Fitting a nanobody to a charged patch on a Panacea domain protein

A surface crowded with both positive and negative charges is an awkward place to bind. Each charged group must give up some water to meet a partner, and a side chain attracted by one residue may be repelled by the next. That was the problem posed by a patch of loops and helices on an antitoxin SocA-like Panacea domain-containing protein from Bacteroidales. The binder was a nanobody, and all structures and binding effects described here were computed rather than measured.

Target sequence: MKTIDQILKIKAVVLYILKAFPEGVDYIHLFKVMYFAQQDQLKEYGLPIMYDTFVARKHGPVPALTYKVLRGIEGKADLSSPELKDFADSLNIAISQDGHQLVLASKNAECDMDELSVADVKMLNKWIEKCKDVESFDLSDKSHEDRAWKRAKRQADKTGEDSKITMYDMAAAAGASKDMLCVIRDRQSVQKALSWI

Starting nanobody: ELQLVESGGGLVQAGGSLTVSCAASGRSISDYALAWSRQAPGKERELVAGIRDGGITKYADTVKGRFTISRDNAKNTLYLQMNSLKPEDTAMYYCAAADDGGLLDMDDYDYWGQGTQVTVSG

Folding the sequences together gives this model.
């Protein structure tokens, strides 16, 4: 998938979620909706909603590209890539310093619904509803029960570096069938063979 | 709000040792990843050592084996023991804290001190 197509899909997902939180959303709610919806999509359909890489952090899974862009908007990360600068600008986010709350002030930005399939929207709606009334640290605690996060977090704790939560591990932790796990694994083996070369 | 103040910098001869400290106030450091960075004149700031809330440490290759990061959560204080100092270790040393993140990733650190100068002569 080309980098621009990756960005457009992530943008559509982020903006779709943020429209459901009109008073703003903190990082934990945003990231857990993204993670749980992705995990559930992989379990059911063997395909991700978005091609962001989740890493295991203290408060649960974090989509690395999305997080870097948000940190760049905060002024705390360098967004030297023109594509990442354009992504950050197009989100039109205002950042509130009311505790740890992220507030999106999107006066004219619209979610591009052409980027979201019917299945994507159903999964996003499901997990928005499940997460919206849960306290942020309770969501974090729930994500700590996830076997995929636990495996990656143990590795991250050993190395002191971020560890990826693989799509295979996400699907397995959600209880995907063996047939579905084979499909996911086969897709990943093509990518792995290319990096080996 | 977490605030960090470094101390213990000074002049030391090459081959010598020095410990710098970082006193935290406003919040307990026990839940934070902590790090030391440095900035030499005319150079970019770089992380040299990090320590997680669980105690796991990581060091930049340029200081590995010579520097030791440690924390005392009861005293709310972070330390950097610097041994076998070289003139190239001359820099302003800053402590930093992160609620979440990688140990040697500058972008993860939200809280920064004002720095303490370390000068290595010879």
């Amino acid at each position: 998938m080309k980098t621009i197509d990756q960005i457009l899909k992530i943008k559509a997902v982020v903006l779709y979620i943020l429209k459901a939180f009109p008073e703003g959303v903190d990082y934990i709610h945003l990231f857990k909706v993204m993670y749980f919806a992705q995990q559930d999509q992989l379990k059911e359909y063997g395909l991700p909603i978005m091609y962001d890489t989740f890493v295991a952090r203290k408060h649960g899974p974090v989509p690395a590209l999305t997080y870097k862009v948000l940190r760049g908007i905060e002024g705390k990360a360098d967004l030297s890539s023109p594509e990442l600068k354009d992504f950050a600008d197009s989100l039109n986010i205002a950042i509130s310093q009311d505790g740890h709350q992220l507030v999106l002030a999107s006066k004219n930005a619209e979610c591009d619904m052409d980027e979201l399939s019917v299945a994507d929207v159903k999964m996003l709606n499901k997990w928005i509803e499940k997460c919206k009334d849960v306290e942020s640290f309770d969501l974090s605690d729930k994500s700590h029960e996830d076997r995929a996060w636990k495996r990656a977090k143990r590795q991250a704790d050993k190395t002191g570096e971020d560890s990826k939560i693989t799509m295979y591990d996400m699907a397995a932790a959600a209880g995907a069938s063996k047939d579905m796990l084979c499909v996911i694994r086969d897709r990943q083996s093509v990518q792995k063979a290319l990096s080996w070369i | 709000e977490l605030q960090l103040v470094e101390s213990g910098g000074g002049l030391v001869q090459a081959g010598g040792s020095l410990t710098v400290s970082c006193a935290a106030s406003g919040r307990s450091i026990s839940d934070y990843a902590l790090a030391w960075s440095r900035q030499a004149p005319g150079k970019e700031r770089e992380l040299v050592a990090g320590i997680r809330d669980g105690g796991i440490t990581k060091y930049a290759d340029t200081v590995k084996g010579r520097f030791t990061i440690s924390r005392d959560n009861a005293k709310n204080t972070l330390y950097l023991q610097m041994n076998s100092l070289k003139p190239e270790d001359t820099a302003m040393y800053y402590c930093a804290a992160a609620d979440d993140g990688g140990l040697l990733d500058m972008d993860d650190y939200d809280y920064w001190g004002q720095g303490t100068q370390v000068t290595v002569s010879g």

Numbering runs sequentially along each chain, without an antibody scheme. In the starting model, the nanobody's third binding loop, CDR3, laid Asp100 against target Arg57, Lys58 and His59. Its Asp108 formed a salt bridge, a pairing of opposite charges, with target Arg57, as did Asp110 with target Arg71 and Lys76. In CDR2, binder Arg52 and Lys58 paired with target Asp157 and Glu161, respectively. Each variant was built on and compared with the best design so far, called the reference.

The binder was first changed by Leu103His + Asp110Trp, and the prediction was impaired binding. Leu103 had rested on target Gly160, their backbones hydrogen bonded, while Asp110 had engaged two positive charges that tryptophan cannot neutralize. No reliable bound structure emerged, and the effects of the two edits could not be separated.

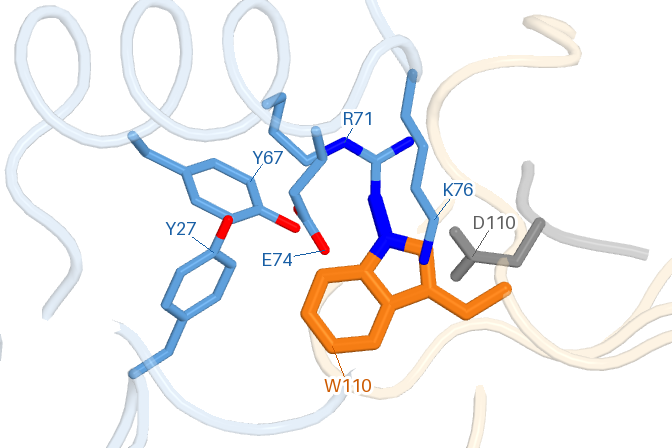
Asp110Trp near target Arg71, Glu74 and Lys76, with the old side chain in gray, the new one in orange and target residues in blue. The close-ups each come from a single predicted structure, whose polar contacts are dashed; the discussion ignores those that don't recur across predictions.

With Asp100Ser + Asp110Thr, the complex was expected to be less stable. Asp100 had hydrogen bonded to the backbone of target Lys58 and His59, and Asp110 had supplied salt bridges. The variant could not be placed with confidence, but removing two acids from a positive neighborhood plausibly cost attraction.

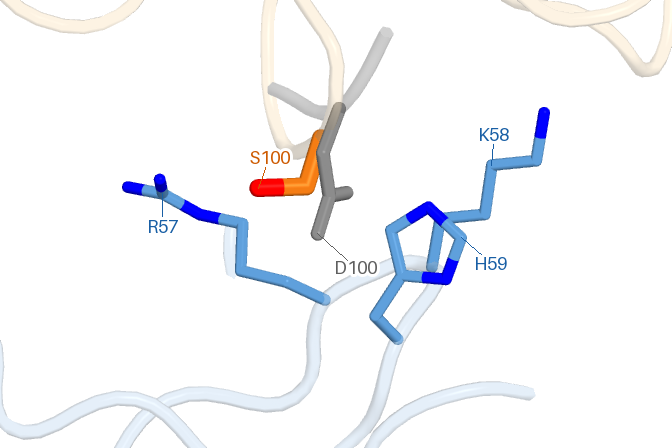
Asp100Ser beside target Arg57, Lys58 and His59.

According to the model, the binder edit Lys58Asn likely diminished binding. The lysine had lain against target Glu161 and paired with its charge. Asparagine is shorter and neutral, so it may have sacrificed both packing and attraction, although its position remained uncertain.

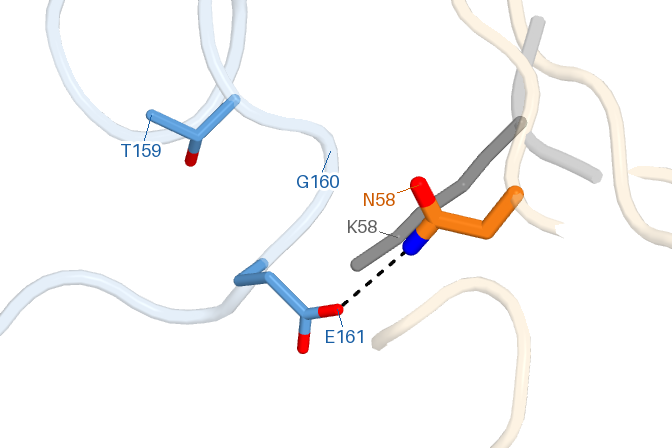
Binder Lys58Asn beside target Thr159, Gly160 and Glu161.

The Ile56Asn + Gly101Ala + Asp110Glu variant was predicted to bind less strongly. Ile56 had only grazed target Asp157 and Lys158, and Gly101 had brushed target Arg57. Glutamate preserved the charge facing target Arg71 and Lys76 but added length. With three edits and no dependable structure, the cause stayed unclear.

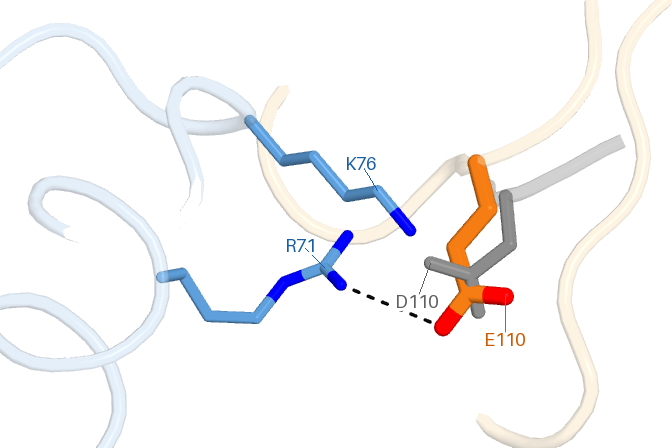
Asp110Glu with target Arg71 and Lys76.

The computed interface for Asp108Gln + Tyr109Ser was likely worse than that of the reference. Glutamine removed the charge that had paired with target Arg57, and serine removed an aromatic ring that had lightly touched target Arg71. Either could have mattered, since the model settled on no convincing arrangement.

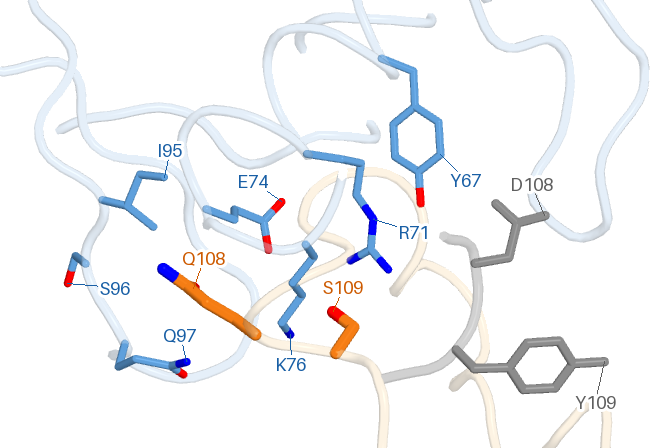
Asp108Gln + Tyr109Ser laid onto the reference pose, near target Tyr67, Arg71 and Lys76.

Taken together, Asp53Lys + Asp108Gln appeared to disfavor binding in the model. Asp53 had made no consistent target contact, whereas Asp108 had paired with target Arg57. The new geometry was unresolved. Glutamine at 108 had now featured in two poorer variants, but never alone.

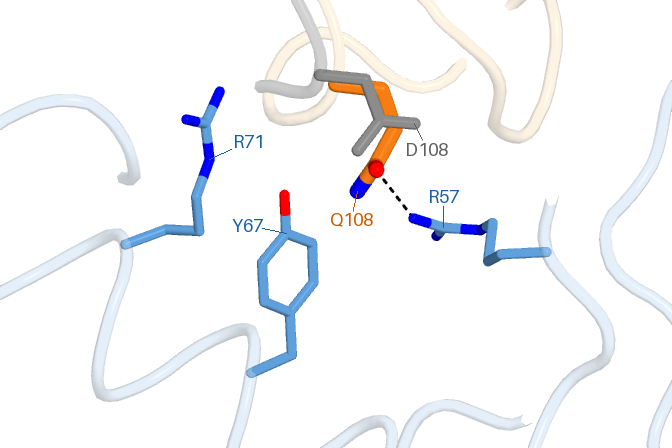
Asp108Gln among target Arg57, Tyr67 and Arg71.

Changing the binder by Leu103Asp impaired predicted binding. Leucine had packed against target Gly160, and no trustworthy placement was found for its replacement. Aspartate can still make a backbone hydrogen bond, so likelier explanations were the loss of nonpolar surface or a new negative charge near target Glu161 and Asp162. The starting design remained the reference.

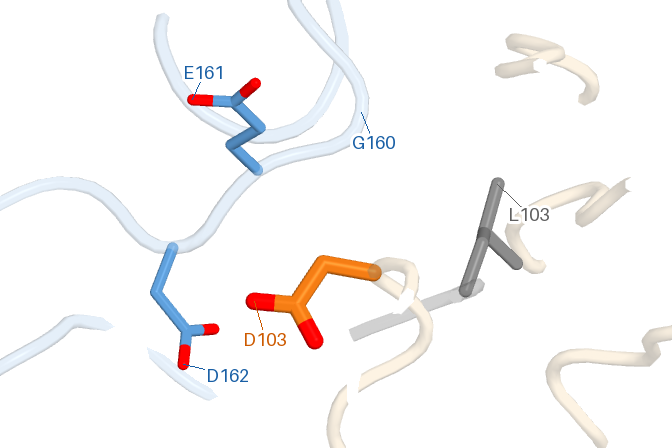
Leu103Asp beside target Gly160, Glu161 and Asp162.

Once the binder acquired Arg52Lys + Asp53Glu + Ile56Val, the modelled complex was more stable. Arg52 had paired with target Asp157 while sitting close to the positive Lys153. Lys52 instead packed against target Gly160, as did Val56. Glu53, one carbon longer than aspartate, reached a salt bridge with target Lys58, and the backbone of binder Asp99 gained a hydrogen bond to that same residue. No edit could be credited alone, and all three entered the new reference.

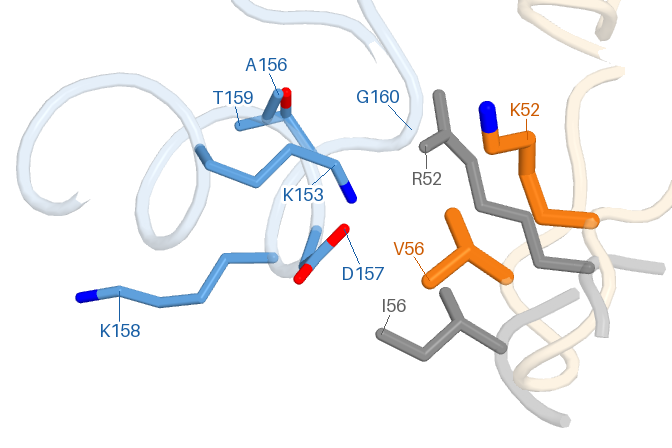
Arg52Lys + Ile56Val near target Lys153, Asp157, Lys158 and Gly160.

For Asp108Asn, the model pointed to enhanced binding. The salt bridge to target Arg57 became a hydrogen bond, and binder Lys52 now sat near target Lys153. Those contacts did not obviously explain the gain. Perhaps asparagine, which is about the size of aspartate, preserved the fit while easing repulsion within a very acidic loop. The edit was carried forward.

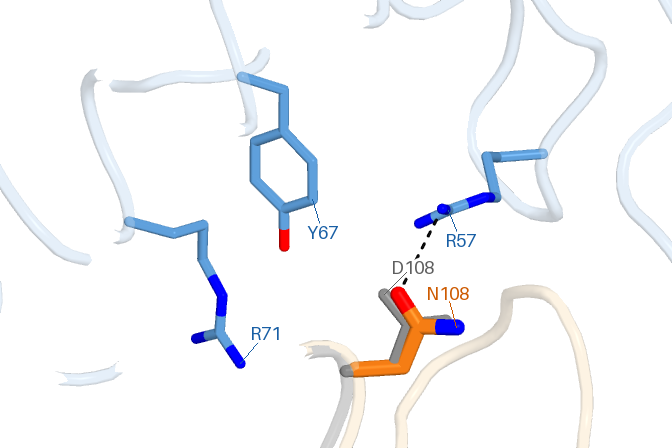
Asp108Asn with target Arg57, Tyr67 and Arg71.

The Val56Ala variant probably bound less strongly, by the model's estimate. In the reference, valine skimmed the target from Asp157 through Gly160, while alanine reached only Asp157 and Lys158. Binder Asn108 also lost its hydrogen bond to target Arg57. Even light contact from a branched side chain may have helped seat the nanobody, and valine stayed.

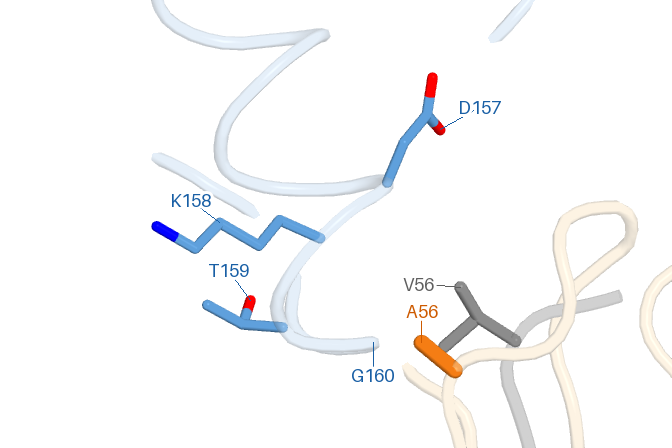
Val56Ala alongside target Asp157, Lys158, Thr159 and Gly160.

The predicted interface for Asp100Trp was far worse than that of the reference. Aspartate had nestled against target Arg57 and Lys58 and hydrogen bonded to the latter's backbone. The variant had no credible bound arrangement, consistent with a bulky ring being a poor substitute for a compact, charged hydrogen bond acceptor.

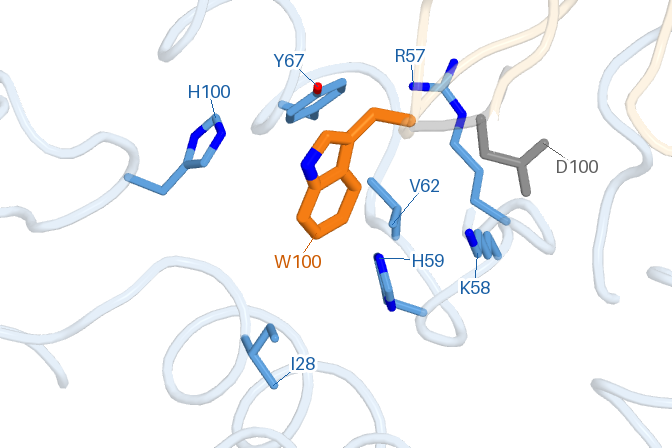
Asp100Trp among target Arg57, Lys58, His59 and Tyr67.

On its own, Asp100Leu appeared to disfavor predicted binding severely. Again the nanobody could not be positioned reliably. Leucine is much closer to aspartate in size and shape, which suggested that bulk was not the whole problem and that the polar, negative group beside target Arg57 and Lys58 mattered. Asp100 was retained.

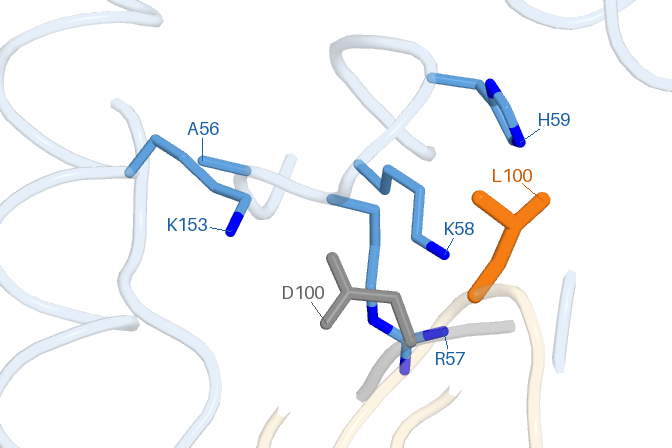
Asp100Leu laid onto the reference pose, near target Arg57, Lys58, His59 and Lys153.

The binder was next changed by Gly102Pro, and computed binding improved. Glycine had made only glancing contact with target Gly160, Glu161 and Asp162, whereas proline packed against Asp162. Elsewhere, binder Lys52 gained a salt bridge to target Asp157, though binder Asp100 came near that same acid and Asn108 lost its bond to target Arg57. Proline restricts the backbone, so it may have steadied the loop as well as adding contact. This became the reference.

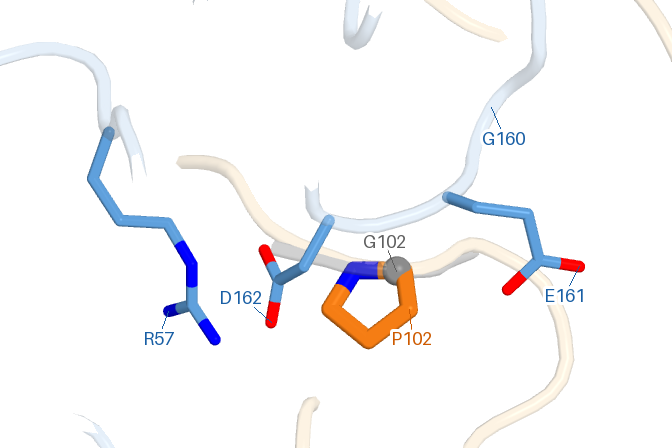
Gly102Pro near target Arg57, Gly160, Glu161 and Asp162.

With Asp110Phe, the complex was expected to be far less stable. Phenylalanine lay against target Arg71, but the salt bridges to Arg71 and Lys76 were gone. This edit isolated position 110, which had previously changed only in company, and implied that aromatic packing could not replace charge pairing there. The aspartate stayed.

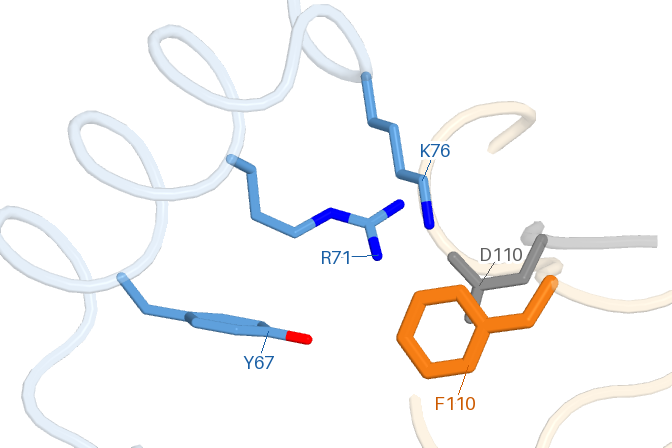
Asp110Phe beside target Tyr67, Arg71 and Lys76.

In the model, Asp31Met + Pro102Gly likely diminished binding by a wide margin. Met31, in CDR1, kept the backbone hydrogen bond to target Lys58. Gly102 gave up the packing against target Asp162, and binder Asp107 lost a hydrogen bond to the backbone of target Asp78, although Asn108 regained its bond to target Arg57. The earlier proline result suggested that its removal contributed, but a cost from methionine could not be excluded. Neither edit was kept.

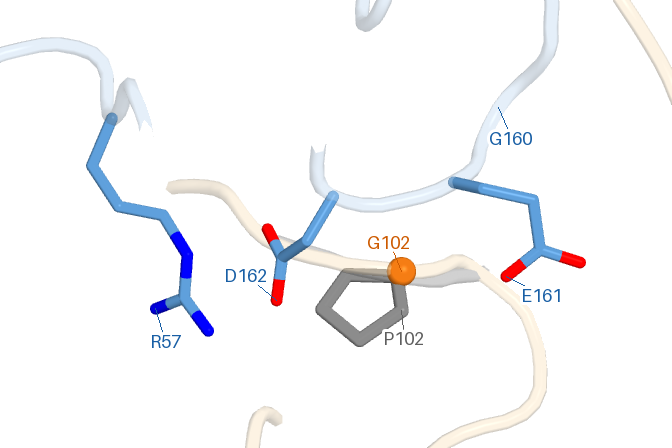
Pro102Gly with target Arg57, Gly160, Glu161 and Asp162.

The binder variant Lys52Asn + Lys58Leu was predicted to bind more strongly. Lys52 had paired with target Asp157 at the price of sitting near target Lys153. Neutral Asn52 hydrogen bonded to the backbone of Asp157 with no such repulsion. Leu58 gave up the salt bridge to target Glu161 but still packed against Gly160 and Glu161. Given the poorer showing of Lys58Asn, the lysine's hydrocarbon stem may have been its useful part, though the backgrounds differed and leucine was not tested alone. Both edits were kept.

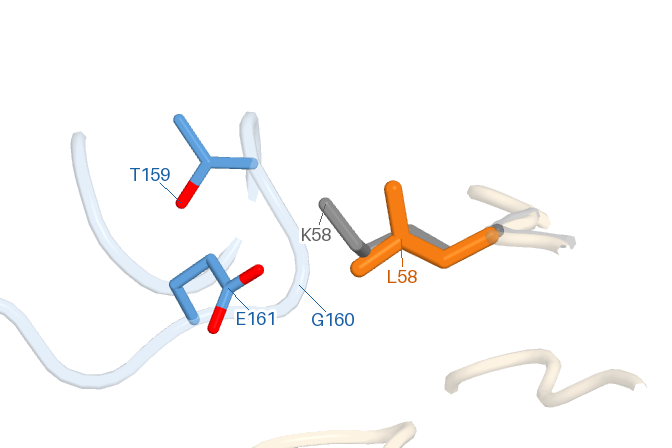
Binder Lys58Leu beside target Thr159, Gly160 and Glu161.

That variant was the best overall, with a confidently modelled interface and far better predicted binding than the start. It differed from the starting nanobody by Arg52Asn + Asp53Glu + Ile56Val + Lys58Leu + Gly102Pro + Asp108Asn.

Final nanobody: ELQLVESGGGLVQAGGSLTVSCAASGRSISDYALAWSRQAPGKERELVAGINEGGVTLYADTVKGRFTISRDNAKNTLYLQMNSLKPEDTAMYYCAAADDGPLLDMDNYDYWGQGTQVTVSG

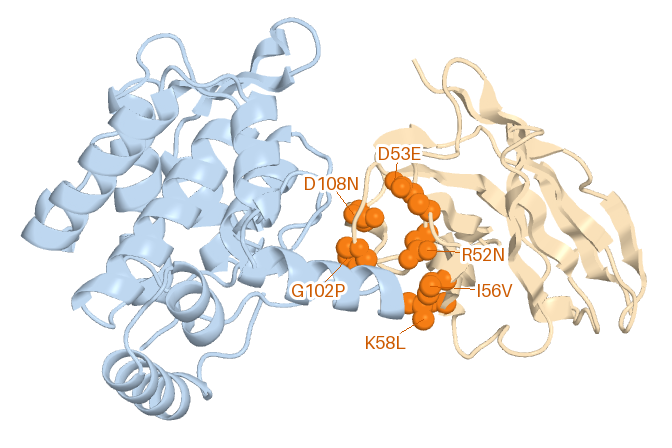
The whole final complex, with the target in pale blue, the binder in pale orange and side chains that differ from the start as orange spheres.

For this target, the predictions favored acids placed directly against its positive groups. The clearest cases were binder Asp100, which lay against target Arg57 and Lys58 and finally paired with Lys153, and binder Asp110, which bridged target Arg71 and Lys76. Glu53 added a salt bridge to target Lys58, though only as part of a combined change. Neutral asparagine was preferred at binder position 108 and, alongside Leu58, at position 52, where the target presented both charges close together.

Along the target stretch from Lys158 to Asp162, the predictions favored nonpolar packing despite the nearby charges, supplied by binder Val56, Leu58, Pro102 and Leu103. They argued against hydrophobic replacements at binder positions 100 and 110, trimming 56 to alanine, a short polar side chain at 58, glycine at 102 and an acid at 103. The preferred binder met the positive patches with well-placed acids and the loop around target Gly160 with close-fitting hydrocarbon.